Side-chain changes in a minibinder against RNA polymerase subunit sigma-70

The target was RNA polymerase subunit sigma-70 from Faecalitalea cylindroides.

Target sequence, possibly a single domain: MDRKDYIRAKTDILWSKLYNYRRFNTEYLFLQDELAKLDEKVKDLQKPKGISLSDDRVQNPKSQDTILLEIFTKQKQVEKEMLLAFGKMSEIRTIINLIEDDDIKGIAIKKFINDVSWDELAHEYCCDRGTLVYKIKKELSKFLHFSQCEKD

Starting binder sequence: GREERIAAAKQLFDENLEVVKMARAQLRSDPGGPWADATVRIGRSALDEMETIVRLAGLSDEYARIVETQRRLLARAARESAQ

This is the structural model for those sequences.
Amino acid sequence: MDRKDYIRAKTDILWSKLYNYRRFNTEYLFLQDELAKLDEKVKDLQKPKGISLSDDRVQNPKSQDTILLEIFTKQKQVEKEMLLAFGKMSEIRTIINLIEDDDIKGIAIKKFINDVSWDELAHEYCCDRGTLVYKIKKELSKFLHFSQCEKD
Amino acid sequence: GREERIAAAKQLFDENLEVVKMARAQLRSDPGGPWADATVRIGRSALDEMETIVRLAGLSDEYARIVETQRRLLARAARESAQ
């Protein structure tokens, strides 16, 4: 693989990583909702029960403790997944922050972190999507041409 | 039985300990990042739960010392992240 093809391939890998930010952010928002639902379940289980419908089923204290333990365990799993998502998003923010040109960095932030559409960006910056994509990829390739020279 | 309840308490303690360690790692890897406050809150909540577990299940002083140590380490990571 010649040097030009290598840099293009690595640039495309960095490019696709930037799109992963939206996926991890969506996962984080879903996990936030899951945690809220689990918290509501805990609050419901710990409320004093009314007499009416619960009269038919006296809650076994051991059974309630088992259910609460399962919910608490799930809460910890969700929290761990949230922390992992933070780490992945932090990684991607680091890649974007390494972009030297502040205008191009701003475009990447708007696109990949704030999820602004390509159509809206093209309108805002008065240039087509292909030009915006080219400019960002050119900035990303700068990380690689220096490293390739060192390692070759 | 009692043995089962103690084992479950220790398991939940360990789950929270893992959360604290992961929160500390995240604070270290992205100091001052946009999720630092949420990460600190997650870690502090896990420490508070560990303390409650130790008290309610009557776990040994070794567990209480783990909570104390982890609380100091999380506080340090939070301070260093804020710099």

All structures and effects on binding described here were computed predictions, not laboratory measurements.

The first mutant, Q26R in the binder's first helix, was predicted to perform far worse than the starting sequence. Gln26 had rested against target Phe86 and hydrogen-bonded to Ser90 and the backbone of Gly87. With arginine, the binder could not be placed reliably. A longer, charged side chain may have been a poor fit for this small, neutral site.

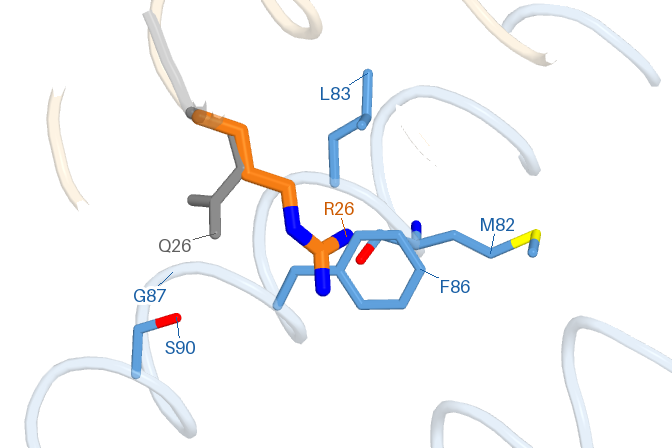
Q26R laid onto the parent pose, with the old side chain gray, the new one orange and target residues, including Phe86, Gly87 and Ser90, blue. Dashes in these pictures mark polar contacts in a single prediction; only those that persist from model to model count as bonds in the text.

A38S, in the second helix, left predicted binding about the same. Both alanine and serine touched target Phe86, suggesting that a small side chain sufficed and that the hydroxyl added little. The change was not kept.

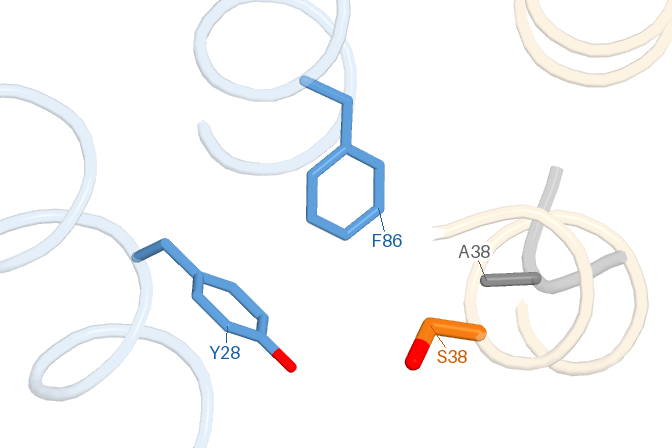
A38S beside target Tyr28 and Phe86.

With T39F in the second helix, the complex was expected to be far less stable. Thr39 had lain against target Leu83, and the mutant had no dependable bound arrangement. Although phenylalanine often pairs well with leucine, its ring probably needed more room than this position offered.

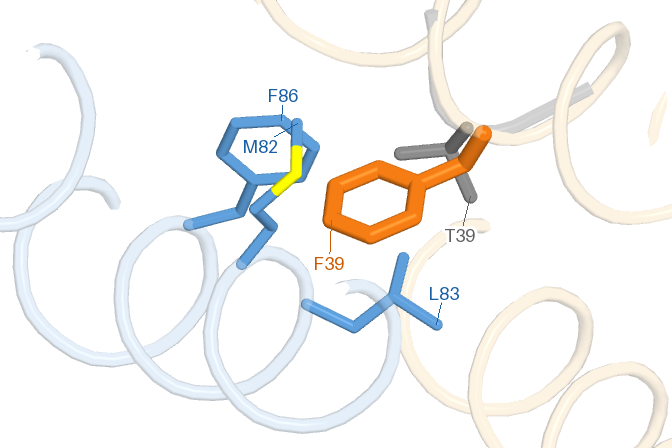
T39F laid onto the parent pose near target Met82, Leu83 and Phe86.

The M22K mutant fell far short of the parent sequence in the predictions. From the first helix, Met22 had contacted target Lys80, Leu83 and Leu84, whereas the mutant's placement was uncertain. A positive charge beside two leucines and another lysine was a plausible cause, since it would risk both poor hydration and repulsion.

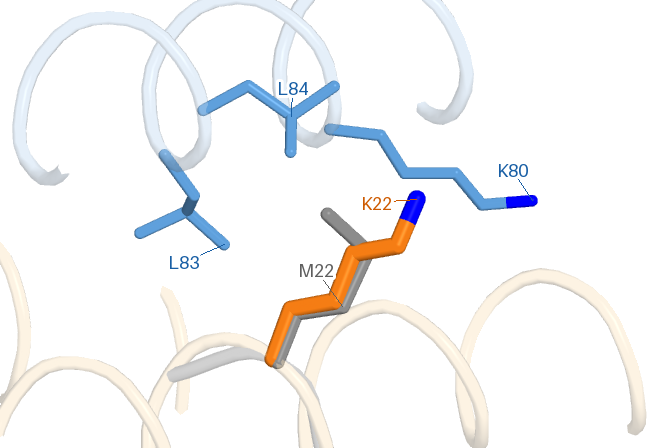
M22K laid onto the parent pose near target Lys80, Leu83 and Leu84.

Q26L made the binder less potent in modelled binding. Leucine preserved the contact with target Phe86 but could not reproduce glutamine's hydrogen bonds to Gly87 and Ser90. This suggested that the amide contributed something that nonpolar contact alone could not replace.

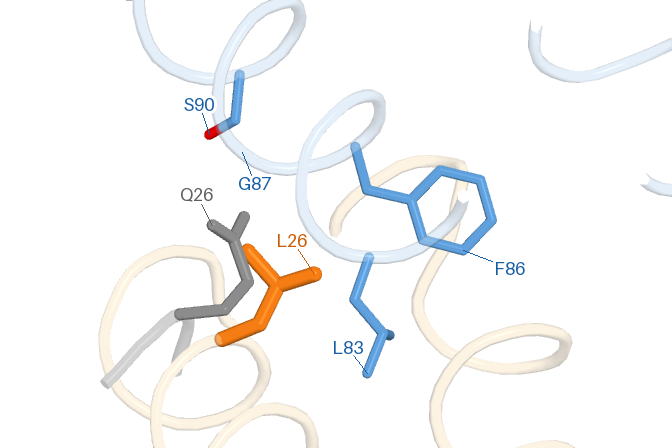
Q26L with target Phe86, Gly87 and Ser90.

Once the binder acquired I42F, the computed complex was much less stable. Ile42, in the second helix, had nestled against target Glu79, Met82 and Leu83. No trustworthy docking emerged for the mutant, perhaps because a rigid ring could not fit the space that isoleucine had occupied.

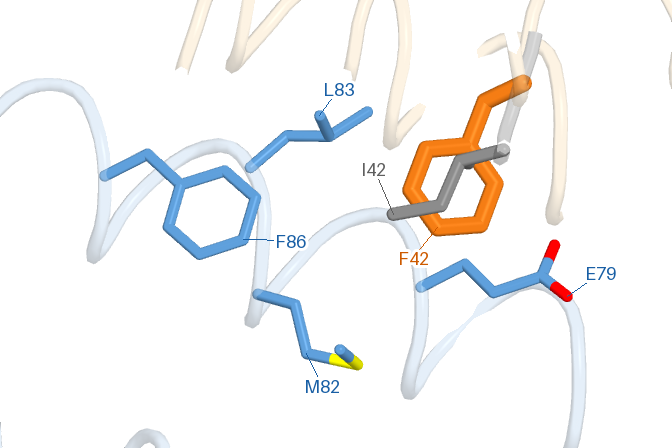
I42F laid onto the parent pose near target Glu79, Met82 and Leu83.

When L12I was assessed, the binder was predicted to outperform the parent sequence. This first-helix position touched target Leu69 and Phe72 before and after, so its own contacts did not explain the gain. Elsewhere, binder Glu49 gained a hydrogen bond to target Gln75, and binder Ile53 met target Phe72. Moving the side-chain branch may have let the second helix settle more closely. The L12I mutant became the parent sequence.

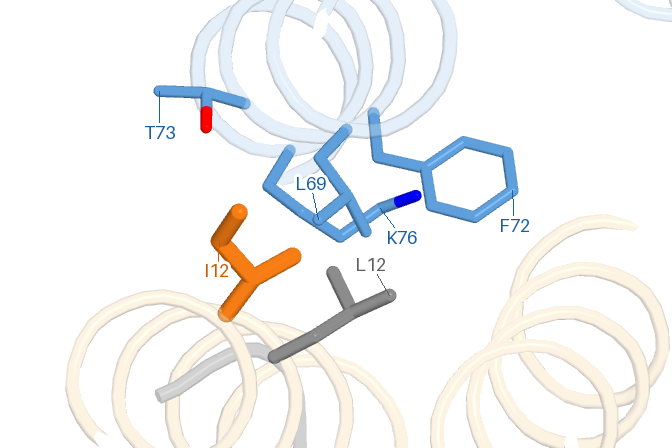
L12I with target Leu69, Phe72, Thr73 and Lys76.

I53V, in the second helix, weakened predicted binding. Valine still reached target Phe72, but the hydrogen bond between binder Glu49 and target Gln75 disappeared. The shorter side chain may have supported this stretch of the interface less well, and Ile53 was retained.

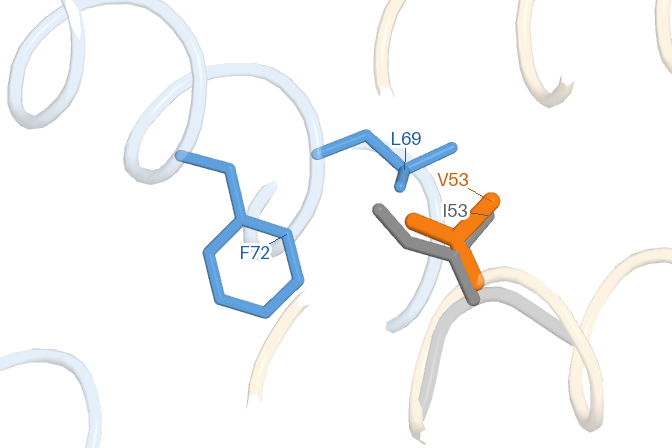
I53V beside target Leu69 and Phe72.

With V19M in the first helix, the complex was expected to be less stable. Methionine kept valine's contacts with target Lys76 and Lys80 and also reached Glu79 and Leu83. However, binder Glu18 lost its packing and salt bridge with target Lys80, and binder Met22 parted from target Leu84. The larger residue apparently gained its contacts at its neighbors' expense.

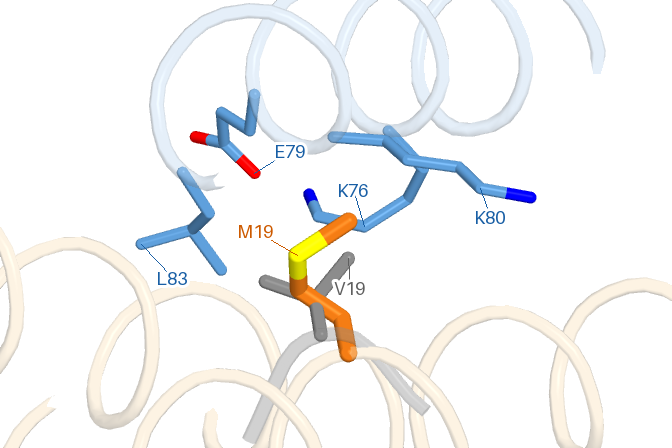
V19M among target Lys76, Glu79, Lys80 and Leu83.

The N16D mutant underperformed the parent sequence in the predictions. Asn16, in the first helix, had lain against target Lys76 and hydrogen-bonded to it. Aspartate lost those interactions and sat near the negative charge of target Glu79, while binder Glu49 lost its bond to target Gln75. Repulsion from the glutamate probably outweighed any attraction to the lysine.

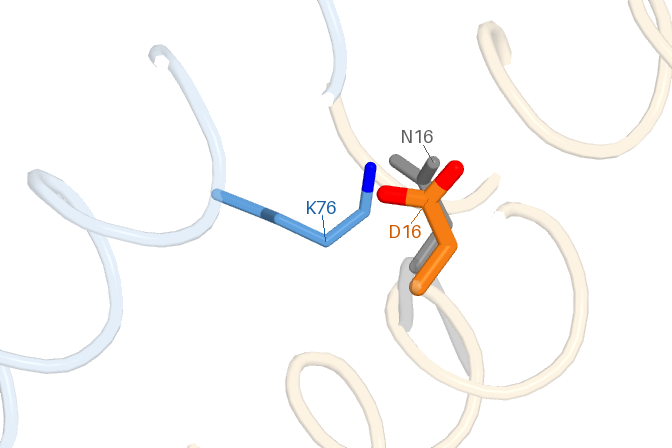
N16D beside target Lys76.

E49R, a charge reversal in the second helix, strengthened predicted binding. Glutamate had touched target Phe72, hydrogen-bonded to Gln75 and formed a salt bridge with Lys76. Arginine lay against Phe72 and Gln75 and paired with target Glu79 instead. Binder Glu15 took up a salt bridge with target Lys76, although binder Glu18 and Val19 stopped packing against target Lys80. The benefit may have come from giving both Glu79 and Lys76 an oppositely charged partner. E49R joined L12I in the parent sequence.

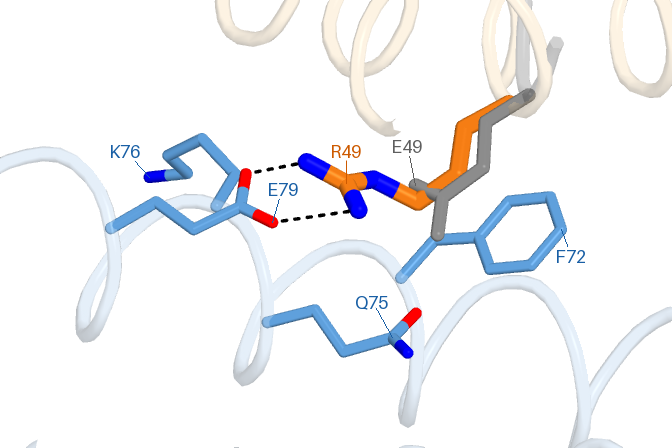
E49R with target Phe72, Gln75, Lys76 and Glu79.

After the change M22G, the modelled complex was about as stable as before. Methionine's contacts with target Lys80, Leu83 and Leu84 dwindled to a faint brush with Leu83, while binder Val19 regained contact with target Lys80. Methionine's packing therefore seemed dispensable, which pointed to the introduced lysine as the trouble with M22K. The parent sequence kept Met22.

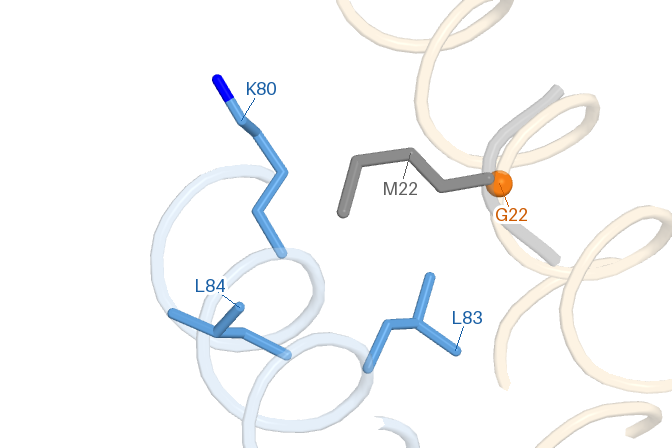
M22G with target Lys80, Leu83 and Leu84.

The L56V mutant was predicted to perform like the parent sequence and was not carried forward. Either side chain at this second-helix position touched target Asp65, and binder Ile42 gained a contact with target Phe86. A nonpolar residue meeting an aspartate may have contributed too little for its size to matter.

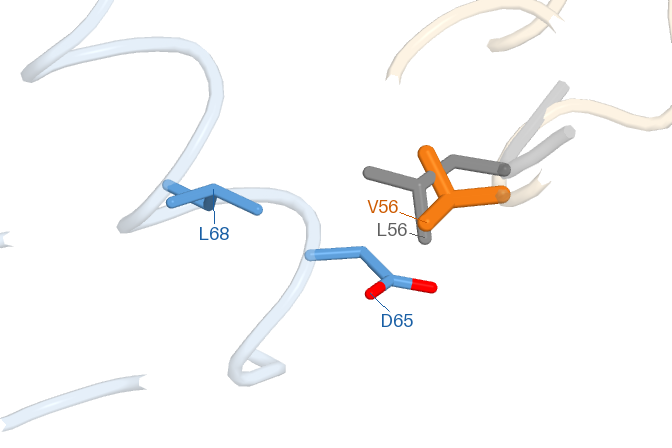
L56V near target Asp65 and Leu68.

E15S, in the first helix, made predicted binding neither stronger nor weaker. Serine stayed in contact with target Lys76 but gave up the salt bridge. That ion pair thus appeared to be worth little by itself, as is common where water competes for the charges. Glu15 remained.

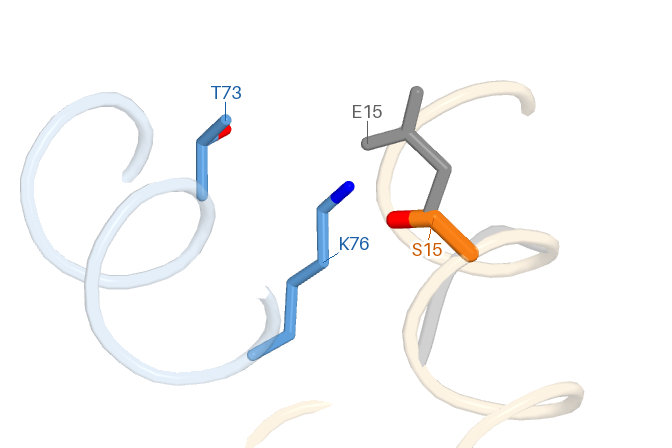
E15S beside target Thr73 and Lys76.

With I53M, the complex was expected to be about as stable as before. Methionine matched isoleucine's contacts with target Leu69 and Phe72, though binder Leu56 no longer met target Asp65. Together with I53V, this suggested that the position tolerated a new nonpolar shape better than a shorter reach. The change was not adopted.

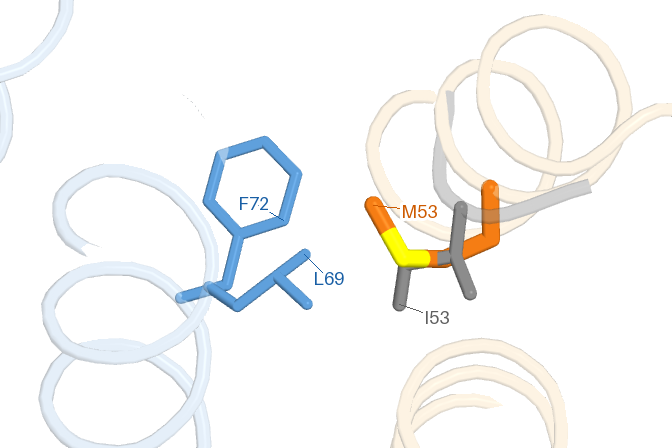
I53M beside target Leu69 and Phe72.

When I12F was assessed, predicted performance was similar to that of the parent sequence. Ile12 by then touched only target Leu69, whereas phenylalanine met Phe72 and Thr73. Binder Ser45 gained a hydrogen bond to target Glu79, but binder Val19 and Ile53 lost contact with target Lys76 and Phe72, respectively. The gains and losses may have cancelled, and Ile12 stayed.

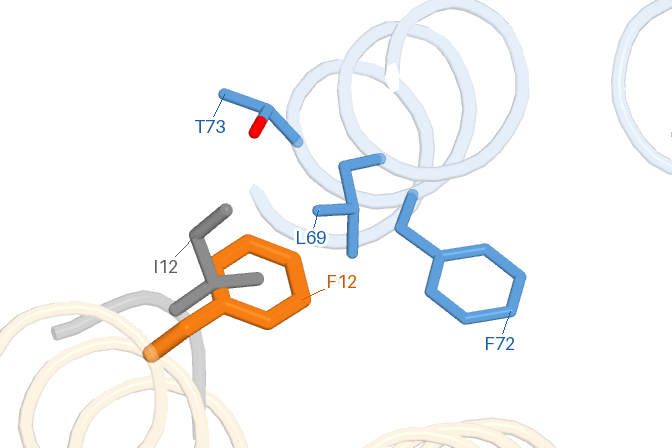
I12F with target Leu69, Phe72 and Thr73.

V19D rendered the binder less potent in the predictions. Valine had contacted target Lys76. Aspartate touched both Lys76 and Lys80 but also approached target Glu79, and binder Glu15 lost its salt bridge with target Lys76. As with N16D, repulsion from Glu79 was a likely cost despite the nearby lysines.

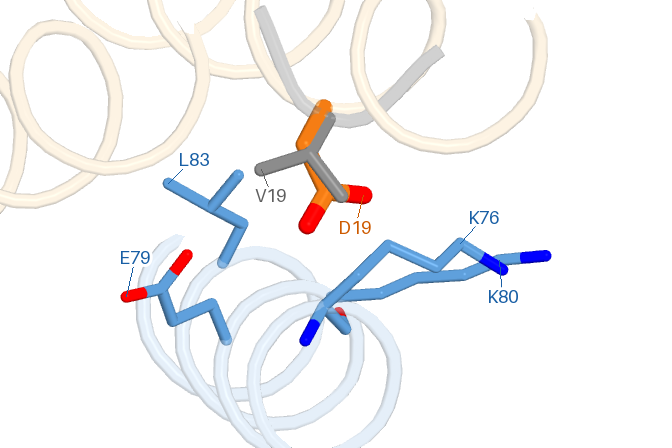
V19D among target Lys76, Glu79, Lys80 and Leu83.

Once the binder acquired E15L, the computed complex was far less stable. Leucine lost glutamate's salt bridge and lay against target Lys76 and Lys80, with the binder in a different pose. Serine had given up the same bridge without evident cost, so the likelier explanation was that a larger nonpolar side chain encouraged a poorer arrangement.

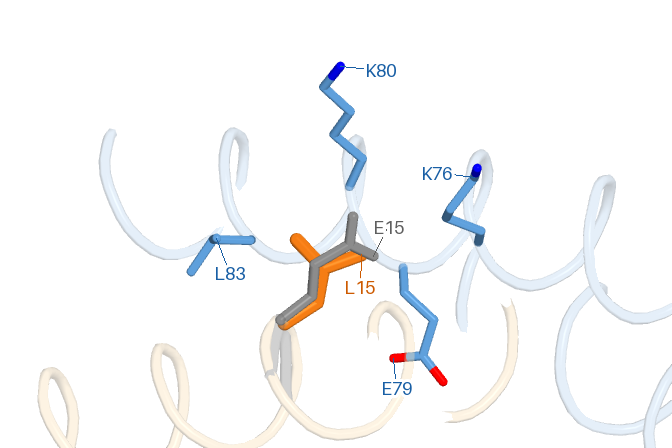
E15L with the parent binder laid onto the new pose, near target Lys76, Glu79, Lys80 and Leu83.

The best design overall carried L12I and E49R. It was predicted to bind far better than the starting sequence, and its interface was modelled with confidence.

Final binder sequence: GREERIAAAKQIFDENLEVVKMARAQLRSDPGGPWADATVRIGRSALDRMETIVRLAGLSDEYARIVETQRRLLARAARESAQ

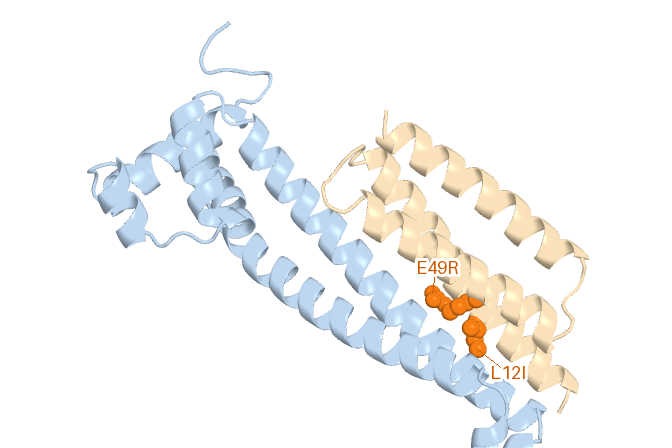
The whole final complex, with the target pale blue, the binder pale orange and the changed side chains, Ile12 and Arg49, as orange spheres.

The predictions favored a binder whose two helices followed the alternating nonpolar and charged patches of the target's helical surface. Against target Leu69 and Phe72, they favored sizeable nonpolar residues at binder positions 12 and 53. Isoleucine served at both, with phenylalanine at 12 or methionine at 53 doing about as well, while leucine at 12 and valine at 53 did less well. Around target Lys76 and Glu79, they favored binder Arg49, neutral Asn16 and compact Val19, with a polar residue at position 15.

Near target Leu83 and Phe86, the preferred binder residues were modest in size: alanine or serine at 38, threonine at 39 and isoleucine at 42. Binder Gln26 supplied a neutral amide for hydrogen bonding to target Ser90. In the binder's loop, Asp30 also bonded to that serine, and Trp35 lay among target Tyr21, Tyr28, Phe86, Met89, Ser90 and Arg93, though neither loop residue was varied. Binder positions 22 and 56 tolerated smaller side chains. The predictions disfavored aspartate at binder positions 16 or 19, methionine at 19, lysine at 22, arginine or leucine at 26, leucine at 15, and a bulky ring at 39 or 42.